The target is Transcriptional regulator, AbiEi antitoxin, Type IV TA system, from Candidatus Thermoplasmatota.

Target sequence: MNRYTKMYGWLYNTFGTTQFTTNDFRMMFPSPQPTKTIHDLIKLDFMKRVQHGKYQMVKPEEFVRQIVQDNVNKEGIVQQAEKIYAFCESTAVTIWTGGYYWTDFTKGFKPIHIKVFMKDMSYWIDFFKRHDAEYVIAGEQKTLFGVTYVVHPTDTILYEMKDGDPIIPLKEMIQFCQDNILSYRPALEYLDKKLNLGLFSDHEQAAS

Starting minibinder: MRYEDKSEKQERLEKRLGKKFEKFLAKFAEKVEENGDEFTDEDEEELEKILEQLVSEALQALESNS

Modelled complex:
């Protein structure tokens, strides 16, 4: 979970809607850089400055609104990217099924899987920093929160365009589902029926 | 989709989840006050769980309309 997101809950529990000073903050939440922490919270709209040296927590309804809106805004940032990418893995399954199938969101995060060229990794790291977007390199172990890009560096990207989105080809997505059949059999059955793909024999179609 | 219908449904969702979180924080503050105004490891886990639940509910609700 993002450090400031958790810190909001502690700060609101401590101060509620009461105005407080930088010194009040420092005494309750010791930090090597209390002024920077306050500045970052204000930049995130989790706290507001009501006058010089006096602050107030935003109300819980506004905090939740900021988190939801921030995550919604982050889902579309890759449309601004200037480097080749393609949606892959569970994200591709969701797109190809038109939202019919999607992985359950556990622990308060939504992964967005993209393939990118390995040679473009410096661009992508800078891109995510510029948009204040959370990302992880596939295979790294990190605690994630909210919308998070899962970046798969690769030497080869095949893609198709579906509704303006670059996505791994249908055949590649089907192969991914087959390699992970325990998780994706419902998605394959849905697509097989909807698109007449012939992935199952007539006597094997148990879900029909 | 940021978008006429999504904006209205998103706004209702945000308001509902915001009120849920506000009620949680009020009860949480009473519990912490009874414990001498100190956060325990259990209190931290409880706060993390509600935040994860709120975000999961929001993302799931918005995804079902895409």
């Amino acid at each position: 979970m993002n450090r400031y997101t958790k810190m909001y809950g502690w700060l609101y529990n401590t101060f509620g809607t009461t105005q407080f000073t930088t010194n009040d903050f420092r005494m309750m939440f010791p930090s090597p850089q209390p002024t920077k922490t306050i500045h970052d919270l204000i930049k995130l709209d989790f706290m507001k400055r009501v006058q010089h040296g006096k602050y107030q927590m935003v109300k819980p309804e506004e905090f939740v609104r900021q988190i939801v809106q921030d995550n919604v805004n982050k889902e579309g940032i890759v449309q601004q990217a200037e480097k080749i990418y393609a949606f892959c893995e569970s994200t591709a399954v969701t797109i190809w099924t038109g939202g019919y199938y999607w992985t359950d969101f556990t622990k308060g995060f939504k992964p967005i899987h993209i393939k990118v060229f390995m040679k473009d990794m410096s661009y992508w790291i800078d891109f995510f920093k510029r948009h204040d977007a959370e990302y992880v390199i596939a295979g790294e172990q990190k605690t994630l929160f909210g919308v998070t890009y899962v970046v798969h560096p690769t030497d080869t990207i095949l893609y198709e365009m579906k509704d303006g989105d670059p996505i791994i080809p249908l055949k590649e997505m089907i192969q991914f589902c087959q390699d992970n059949i325990l998780s994706y059999r419902p998605a394959l059955e849905y697509l097989d029926k909807k698109l007449n793909l012939g992935l199952f024999s007539d006597h094997e179609q148990a879900a029909s | 989709m940021r978008y006429e219908d999504k904006s209205e449904k998103q706004e209702r969702l945000e308001k509902r989840l915001g009120k849920k979180f506000e009620k949680f924080l009020a009860k949480f503050a009473e519990k912490v006050e009874e414990n001498g105004d100190e956060f325990t490891d259990e209190d931290e886990e409880e706060l993390e769980k509600i935040l994860e639940q709120l975000v999961s509910e929001a993302l799931q609700a918005l995804e079902s309309n895409s």

No experiment backs what follows: structures and binding outcomes alike are predictions.

What happens with F28I+L51F+E52D? The binder's F28, in helix 1, grazes the target's N13; in helix 2, L51 touches the target's M1, T5 and F63, and E52 its K107, G108 and F145.

Predicted binding is about the same, so the starting design remains the baseline. The pose shifts: I28 meets the target's M1, K6 and G9, F51 reaches T5, F46, F63 and F145, and D52 keeps only K107. New aromatic packing may be offset by losses elsewhere, including the binder's F39 leaving the target's W10 and N13.

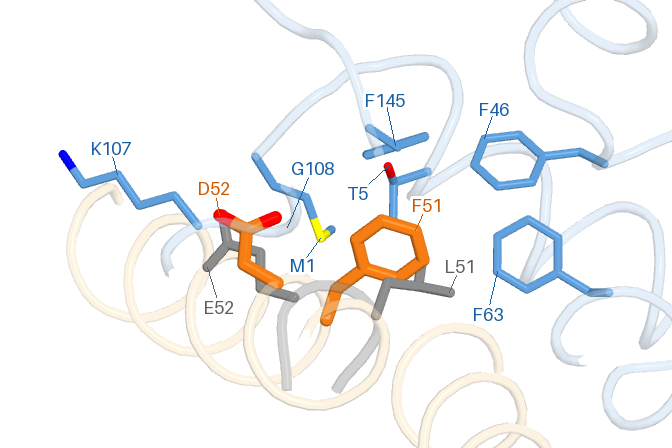
L51F+E52D, with old side chains in gray, new ones in orange and target residues, including F46, F63, K107 and F145, in blue. In every panel, a dashed line is a polar contact in that particular model; the discussion ignores those that don't recur across predictions.

How does E14L fare? This helix 1 glutamate lies against the target's R65 and V68 and forms a salt bridge with R65.

The design is a better predicted binder and becomes the baseline. Leucine keeps both neighbors, while the binder's E11 takes over the salt bridge, although its S56 loses a hydrogen bond to the target's G108 backbone. A hydrophobic side chain probably suits V68 and the aliphatic stem of R65 better than a carboxylate does.

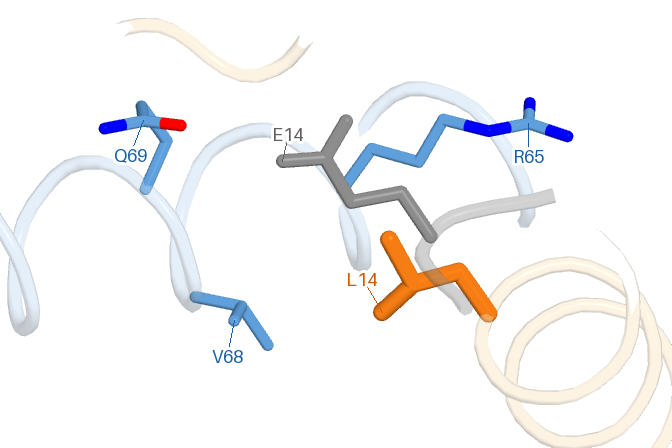
E14L beside the target's R65, V68 and Q69.

What does R2K+K6F do? Both residues sit in the binder's N-terminal loop, and neither has a lasting contact with the target.

The result is a better predicted binder, and both swaps join the baseline. F6 rests against the target's R65 and Q69, while K2 only brushes N73. An aromatic ring covering those long side chains plausibly extends the interface, though neither swap is tested alone.

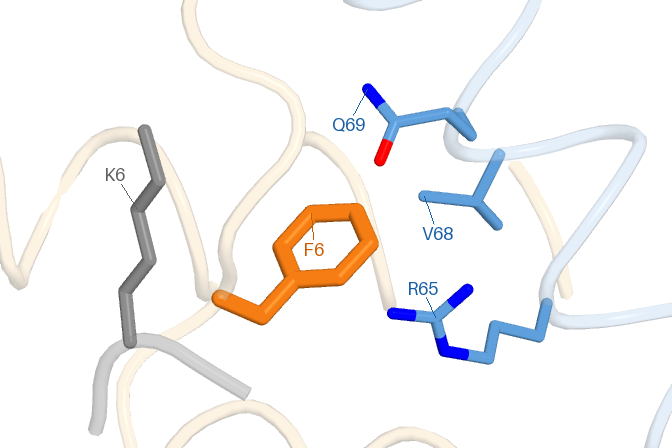
K6F near the target's R65, V68 and Q69, with the old binder laid onto the new pose.

What comes of Y3N+T40N? The binder's Y3, in the same loop, skims the target's Q69, and T40, between the helices, has no persistent partner.

This round leaves predicted binding essentially unchanged, and neither swap is kept. N3 lightly touches the target's N73, and N40 stays clear of the interface. Both positions seem peripheral enough to accept a small polar residue.

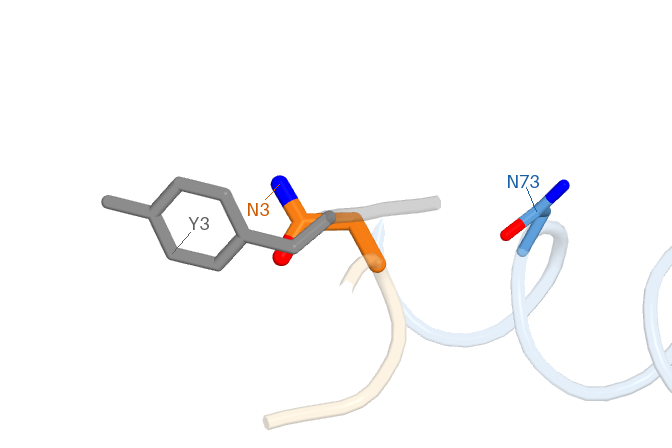
Y3N beside the target's N73.

How does the design respond to L59A? In the baseline, this helix 2 leucine sits among the target's N71, K110, G146 and V147.

It becomes a far poorer predicted binder, and the baseline stands. Alanine retains only G146, and the neighboring binder residue Q60 loses the target's W102. The methyl group probably cannot fill the space that leucine occupies, which marks this position as an anchor.

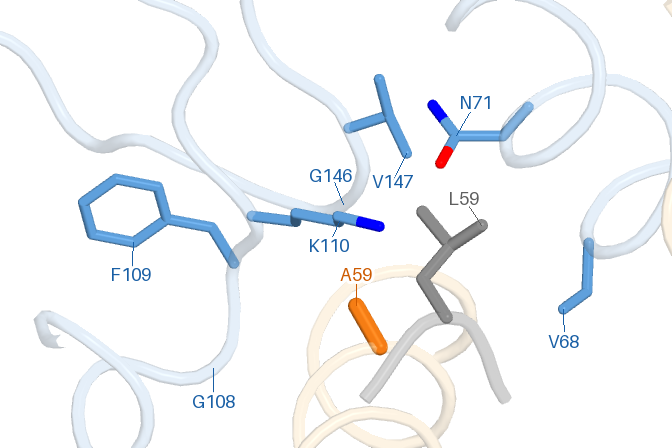
L59A among target residues including N71, K110, G146 and V147.

What follows from F6Y+E48R+V55A? The binder's F6 covers the target's R65 and Q69. In helix 2, E48 touches the target's M1 and forms a salt bridge with its K6, while V55 contacts I67 and F145.

A far poorer predicted binder results, and it is dropped. The complex cannot be modelled reliably, so the new contacts are unknown. Arginine could repel the target's K6, and alanine could leave a hydrophobic gap, but no single swap can be blamed.

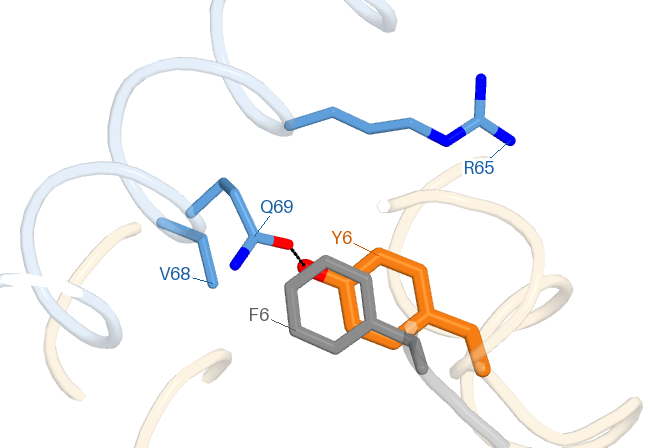
F6Y with the target's R65, V68 and Q69.

Where does L51I+L62H lead? Both are in helix 2, where L51 touches the target's M1 and L62 has only glancing contact with its V68 and V72.

The pair makes a poorer predicted binder, so both leucines stay. I51 adds the target's F145 to M1, and H62 settles against V72, so these contacts do not explain the decline. Isoleucine's lower helix propensity or histidine's polarity beside a valine might contribute.

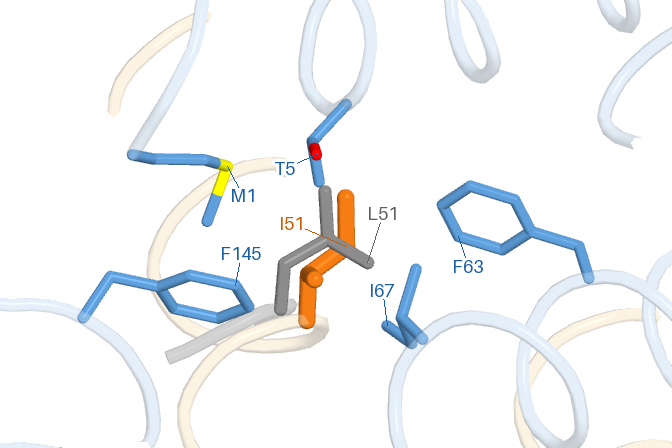
L51I near target residues including M1, F63 and F145.

What is the effect of L25W+Q60V? The binder's L25, in helix 1, lies against the target's Y12 and P60, and Q60, in helix 2, against its W102 and F105.

This variant is a far poorer predicted binder and is set aside. W25 moves to the target's G9, W10 and N13, hydrogen bonding to the G9 backbone, while V60 scarcely reaches F105. The binder's F21 also loses the target's P60 and V64. The bulky indole may disrupt helix 1 packing, though the shorter residue at 60 could share responsibility.

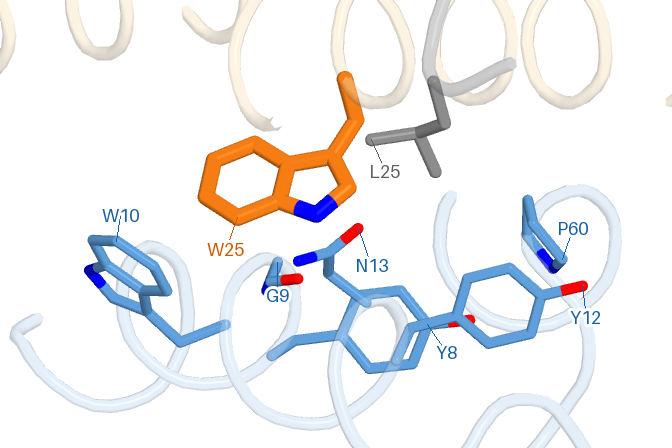
L25W with target residues including G9, W10, Y12, N13 and P60.

How does E44Q+L59S turn out? In helix 2, E44 touches the target's W10, and L59 occupies its site beside N71, K110, G146 and V147.

The outcome is a far poorer predicted binder, leaving the baseline in place. Q44 just grazes the target's K6, and S59 makes only faint contact with N71, G108 and G146. Since alanine at 59 is very costly by itself, the small, polar serine is the likelier cause.

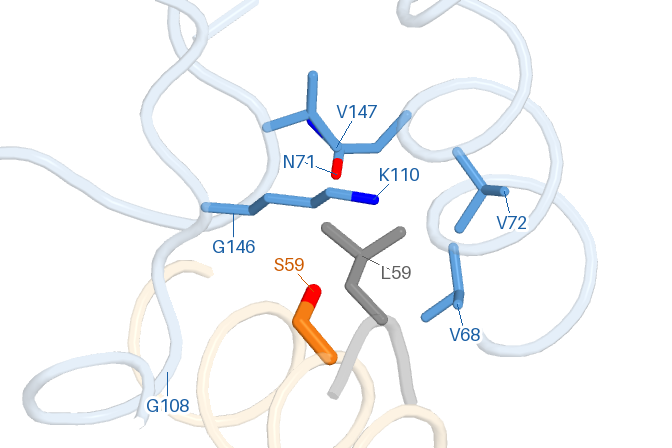
L59S among target residues including N71, G108, G146 and V147.

What about L59M alone? The leucine being replaced again contacts the target's N71, K110, G146 and V147.

Methionine gives a poorer predicted binder, though the drop is smaller than with alanine, and leucine stays. M59 holds only N71, while the binder's S56 and Q60 lose the target's G108 and W102, respectively. Hydrophobic bulk apparently helps, but leucine's branched shape seems to fit better than a flexible, unbranched chain.

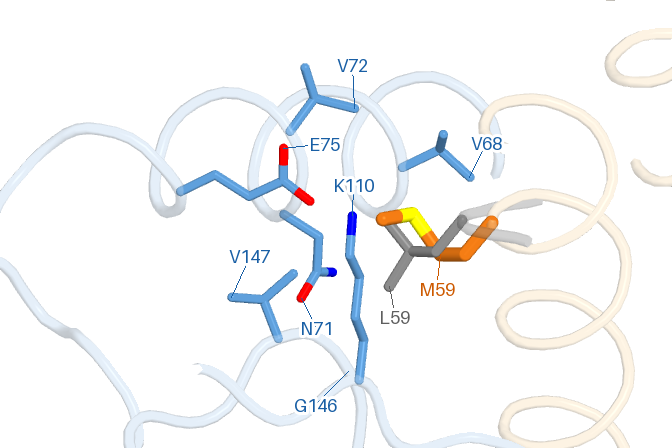
L59M among target residues including N71, K110, G146 and V147.

What happens with L17E+E52K+Q60K? The binder's L17, in helix 1, brushes the target's V64; in helix 2, E52 touches its F145, and Q60 its W102 and F105.

Together they yield a poorer predicted binder, and none is kept. E17 still skims V64 and K52 still meets F145, but K60 has no lasting partner. A charge beside V64 or the lost aromatic contacts could be responsible, and this round cannot separate them.

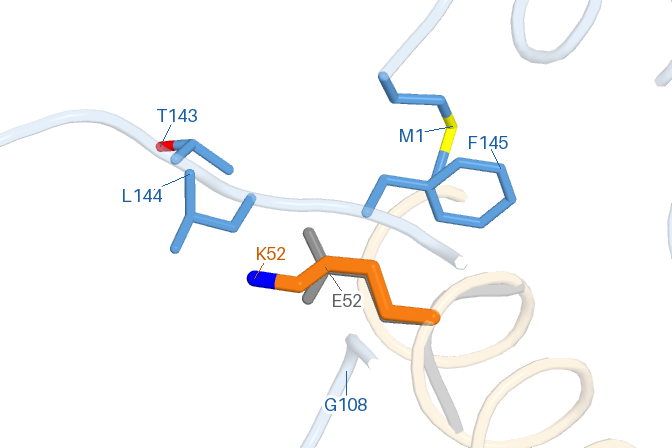
E52K near target residues including T143, L144 and F145.

How does V32F+F39D+S56P fare? The binder's V32, late in helix 1, grazes the target's N13; F39, between the helices, touches its W10; and S56, in helix 2, lies against its G108.

The design is a far poorer predicted binder and is discarded. In a shifted pose, F32 meets the target's K6, M7, W10 and F29, while D39 contacts N2 and R3 and hydrogen bonds to the R3 backbone. P56 remains at G108. Proline may distort helix 2, and the shift costs the binder's L25, L47 and E48 established contacts, which the new ones apparently cannot make up for.

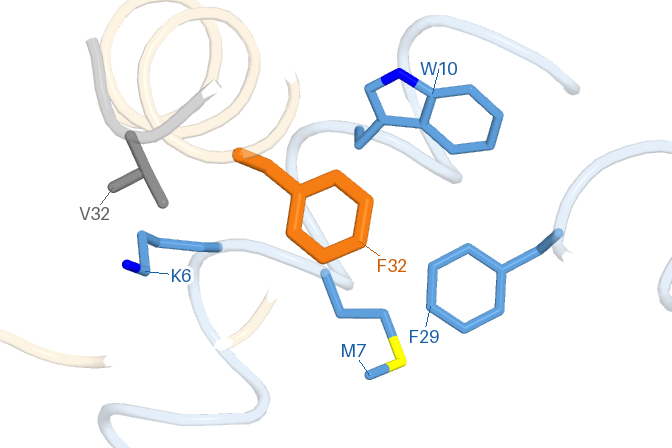
V32F beside the target's K6, M7, W10 and F29, with the old binder laid onto the new pose.

What does E52R+S56G+Q60K do? Along one face of helix 2, E52 touches the target's F145, S56 its G108, and Q60 its W102 and F105.

The combination is a better predicted binder and becomes the baseline. R52 spans the target's T143 and F145, G56 only skims G108, and K60 rests on F105, now joined by the binder's E63. Arginine's reach and flat guanidinium may suit the F145 loop, while glycine may ease a close approach. No swap earns individual credit, and Q60K also appears in an earlier, poorer variant.

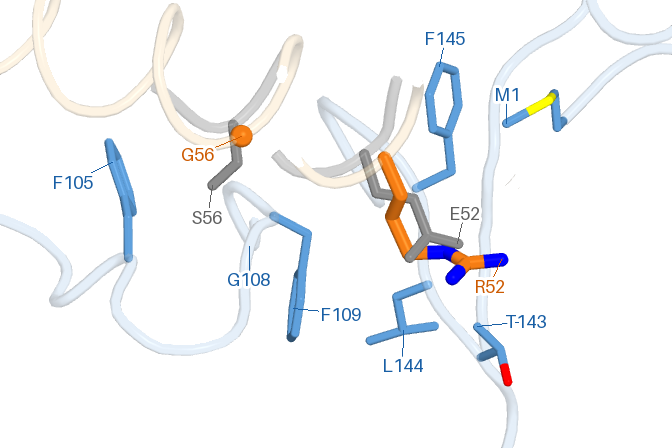
E52R+S56G near target residues including G108, T143 and F145.

What comes of M1S? The binder's first residue makes only passing contact with the target's E75.

The variant is an equally good predicted binder, or nearly so, and the baseline is retained. S1 brushes the target's N73 instead. A loosely held chain end probably contributes little with either side chain.

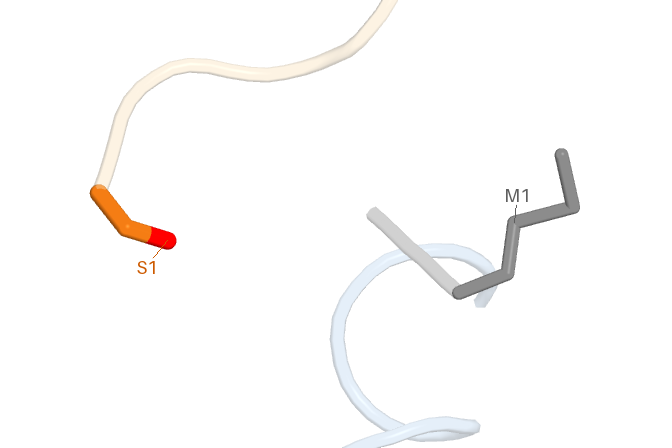
M1S with the old binder laid onto the new pose and no target residue close enough to draw.

How does the design respond to E4Y? This glutamate in the binder's N-terminal loop has no consistent target contact.

Predicted binding hardly moves, so the swap is not adopted. Y4 touches the target's V72 and uses its backbone to hydrogen bond with Q69 and N73, while the binder's F6 gains V68. These additions bring no clear benefit, perhaps because ordering a flexible tail has its own cost.

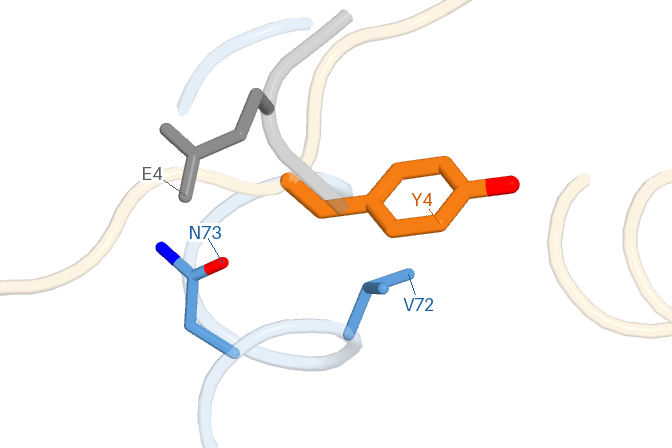
E4Y beside the target's V72 and N73.

Where does E4Y+E22S lead? The binder's E4 again has no regular partner, and E22, in helix 1, lies against the target's P60.

The design is neither a clearly better nor a clearly poorer predicted binder, and the baseline holds. Y4 repeats its contacts with the target's Q69, V72 and N73, and S22 still reaches P60. That contact apparently does not require glutamate's length or charge.

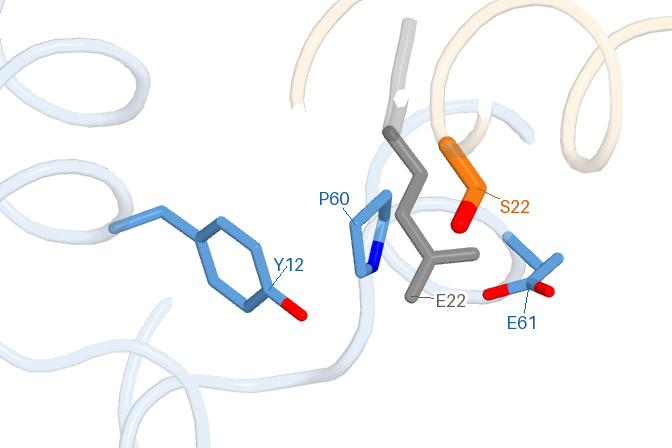
E22S near the target's Y12, P60 and E61.

What is the effect of E22S+T40N+L54V? The binder's E22 touches the target's P60, whereas T40 in the connecting loop and L54 in helix 2 have no lasting target contacts.

This round produces a poorer predicted binder, which is dropped. S22 keeps P60, N40 remains free, and V54 gains the target's V64. Since the other two swaps appear in neutral rounds, suspicion falls on L54V: valine favors helices less and may weaken the binder's own packing.

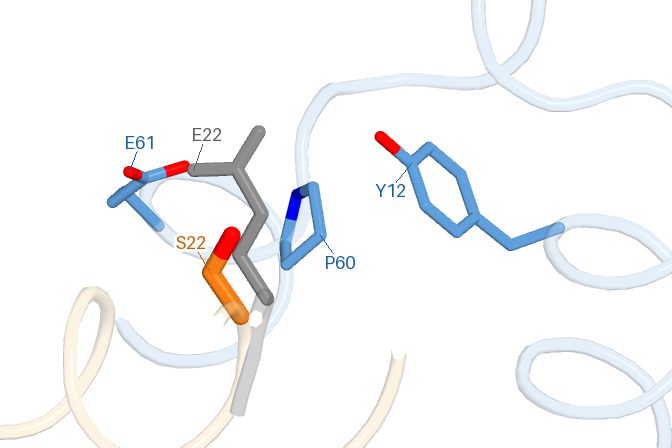
E22S with the target's Y12, P60 and E61.

And what does E22S do by itself? The glutamate's partner is still the target's P60.

Predicted binding stays about level, and the baseline is unchanged. Serine preserves the P60 contact, and the binder's E44 picks up the target's W10. This supports the inference that E22S is not the main problem in the previous round.

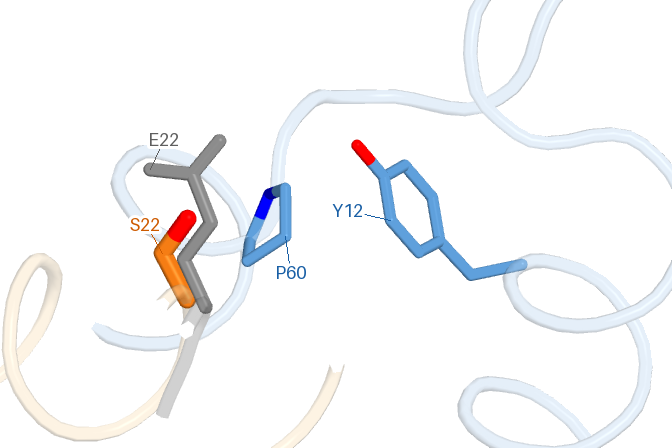
E22S beside the target's Y12 and P60.

The best design overall carries R2K+K6F+E14L+E52R+S56G+Q60K. It is a far better predicted binder than the starting design, with a confidently modelled interface.

Final sequence: MKYEDFSEKQERLLKRLGKKFEKFLAKFAEKVEENGDEFTDEDEEELEKILRQLVGEALKALESNS

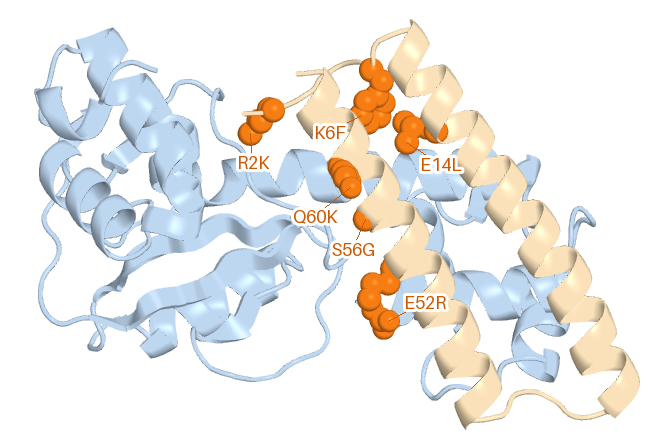
The whole final complex, with the target pale blue, the binder pale orange and side chains that differ from the start as orange spheres.

The predictions favor a binder with hydrophobic packing along both helices. The clearest requirement is leucine at binder position 59, against the target's G146 and V147. Also in helix 2, L51 meets the target's M1 and F63, and V55 its I67 and F145. In helix 1, F21 covers the target's Y8, P60, F63 and V64, L25 meets Y12 and P60, and leucine is preferred over glutamate at 14, beside V68. Loop phenylalanines extend the interface, F6 over the target's R65 and Q69 and F39 over its W10.

Around this core, the best model pairs the binder's acidic E11, E48 and E63 with the target's R65, K6 and K110, respectively. R52, G56 and K60 are favored as a set, facing the target's F145 and F105 loops. Binder positions 1, 3, 4, 22 and 40 appear tolerant of the swaps tried.

The predictions argue most directly against small or unbranched residues at binder position 59. On evidence from combined swaps only, they also discourage tryptophan at 25, arginine at 48, valine at 54, alanine at 55 and proline at 56. Extra contacts alone do not ensure a better predicted binder, especially when they displace established packing.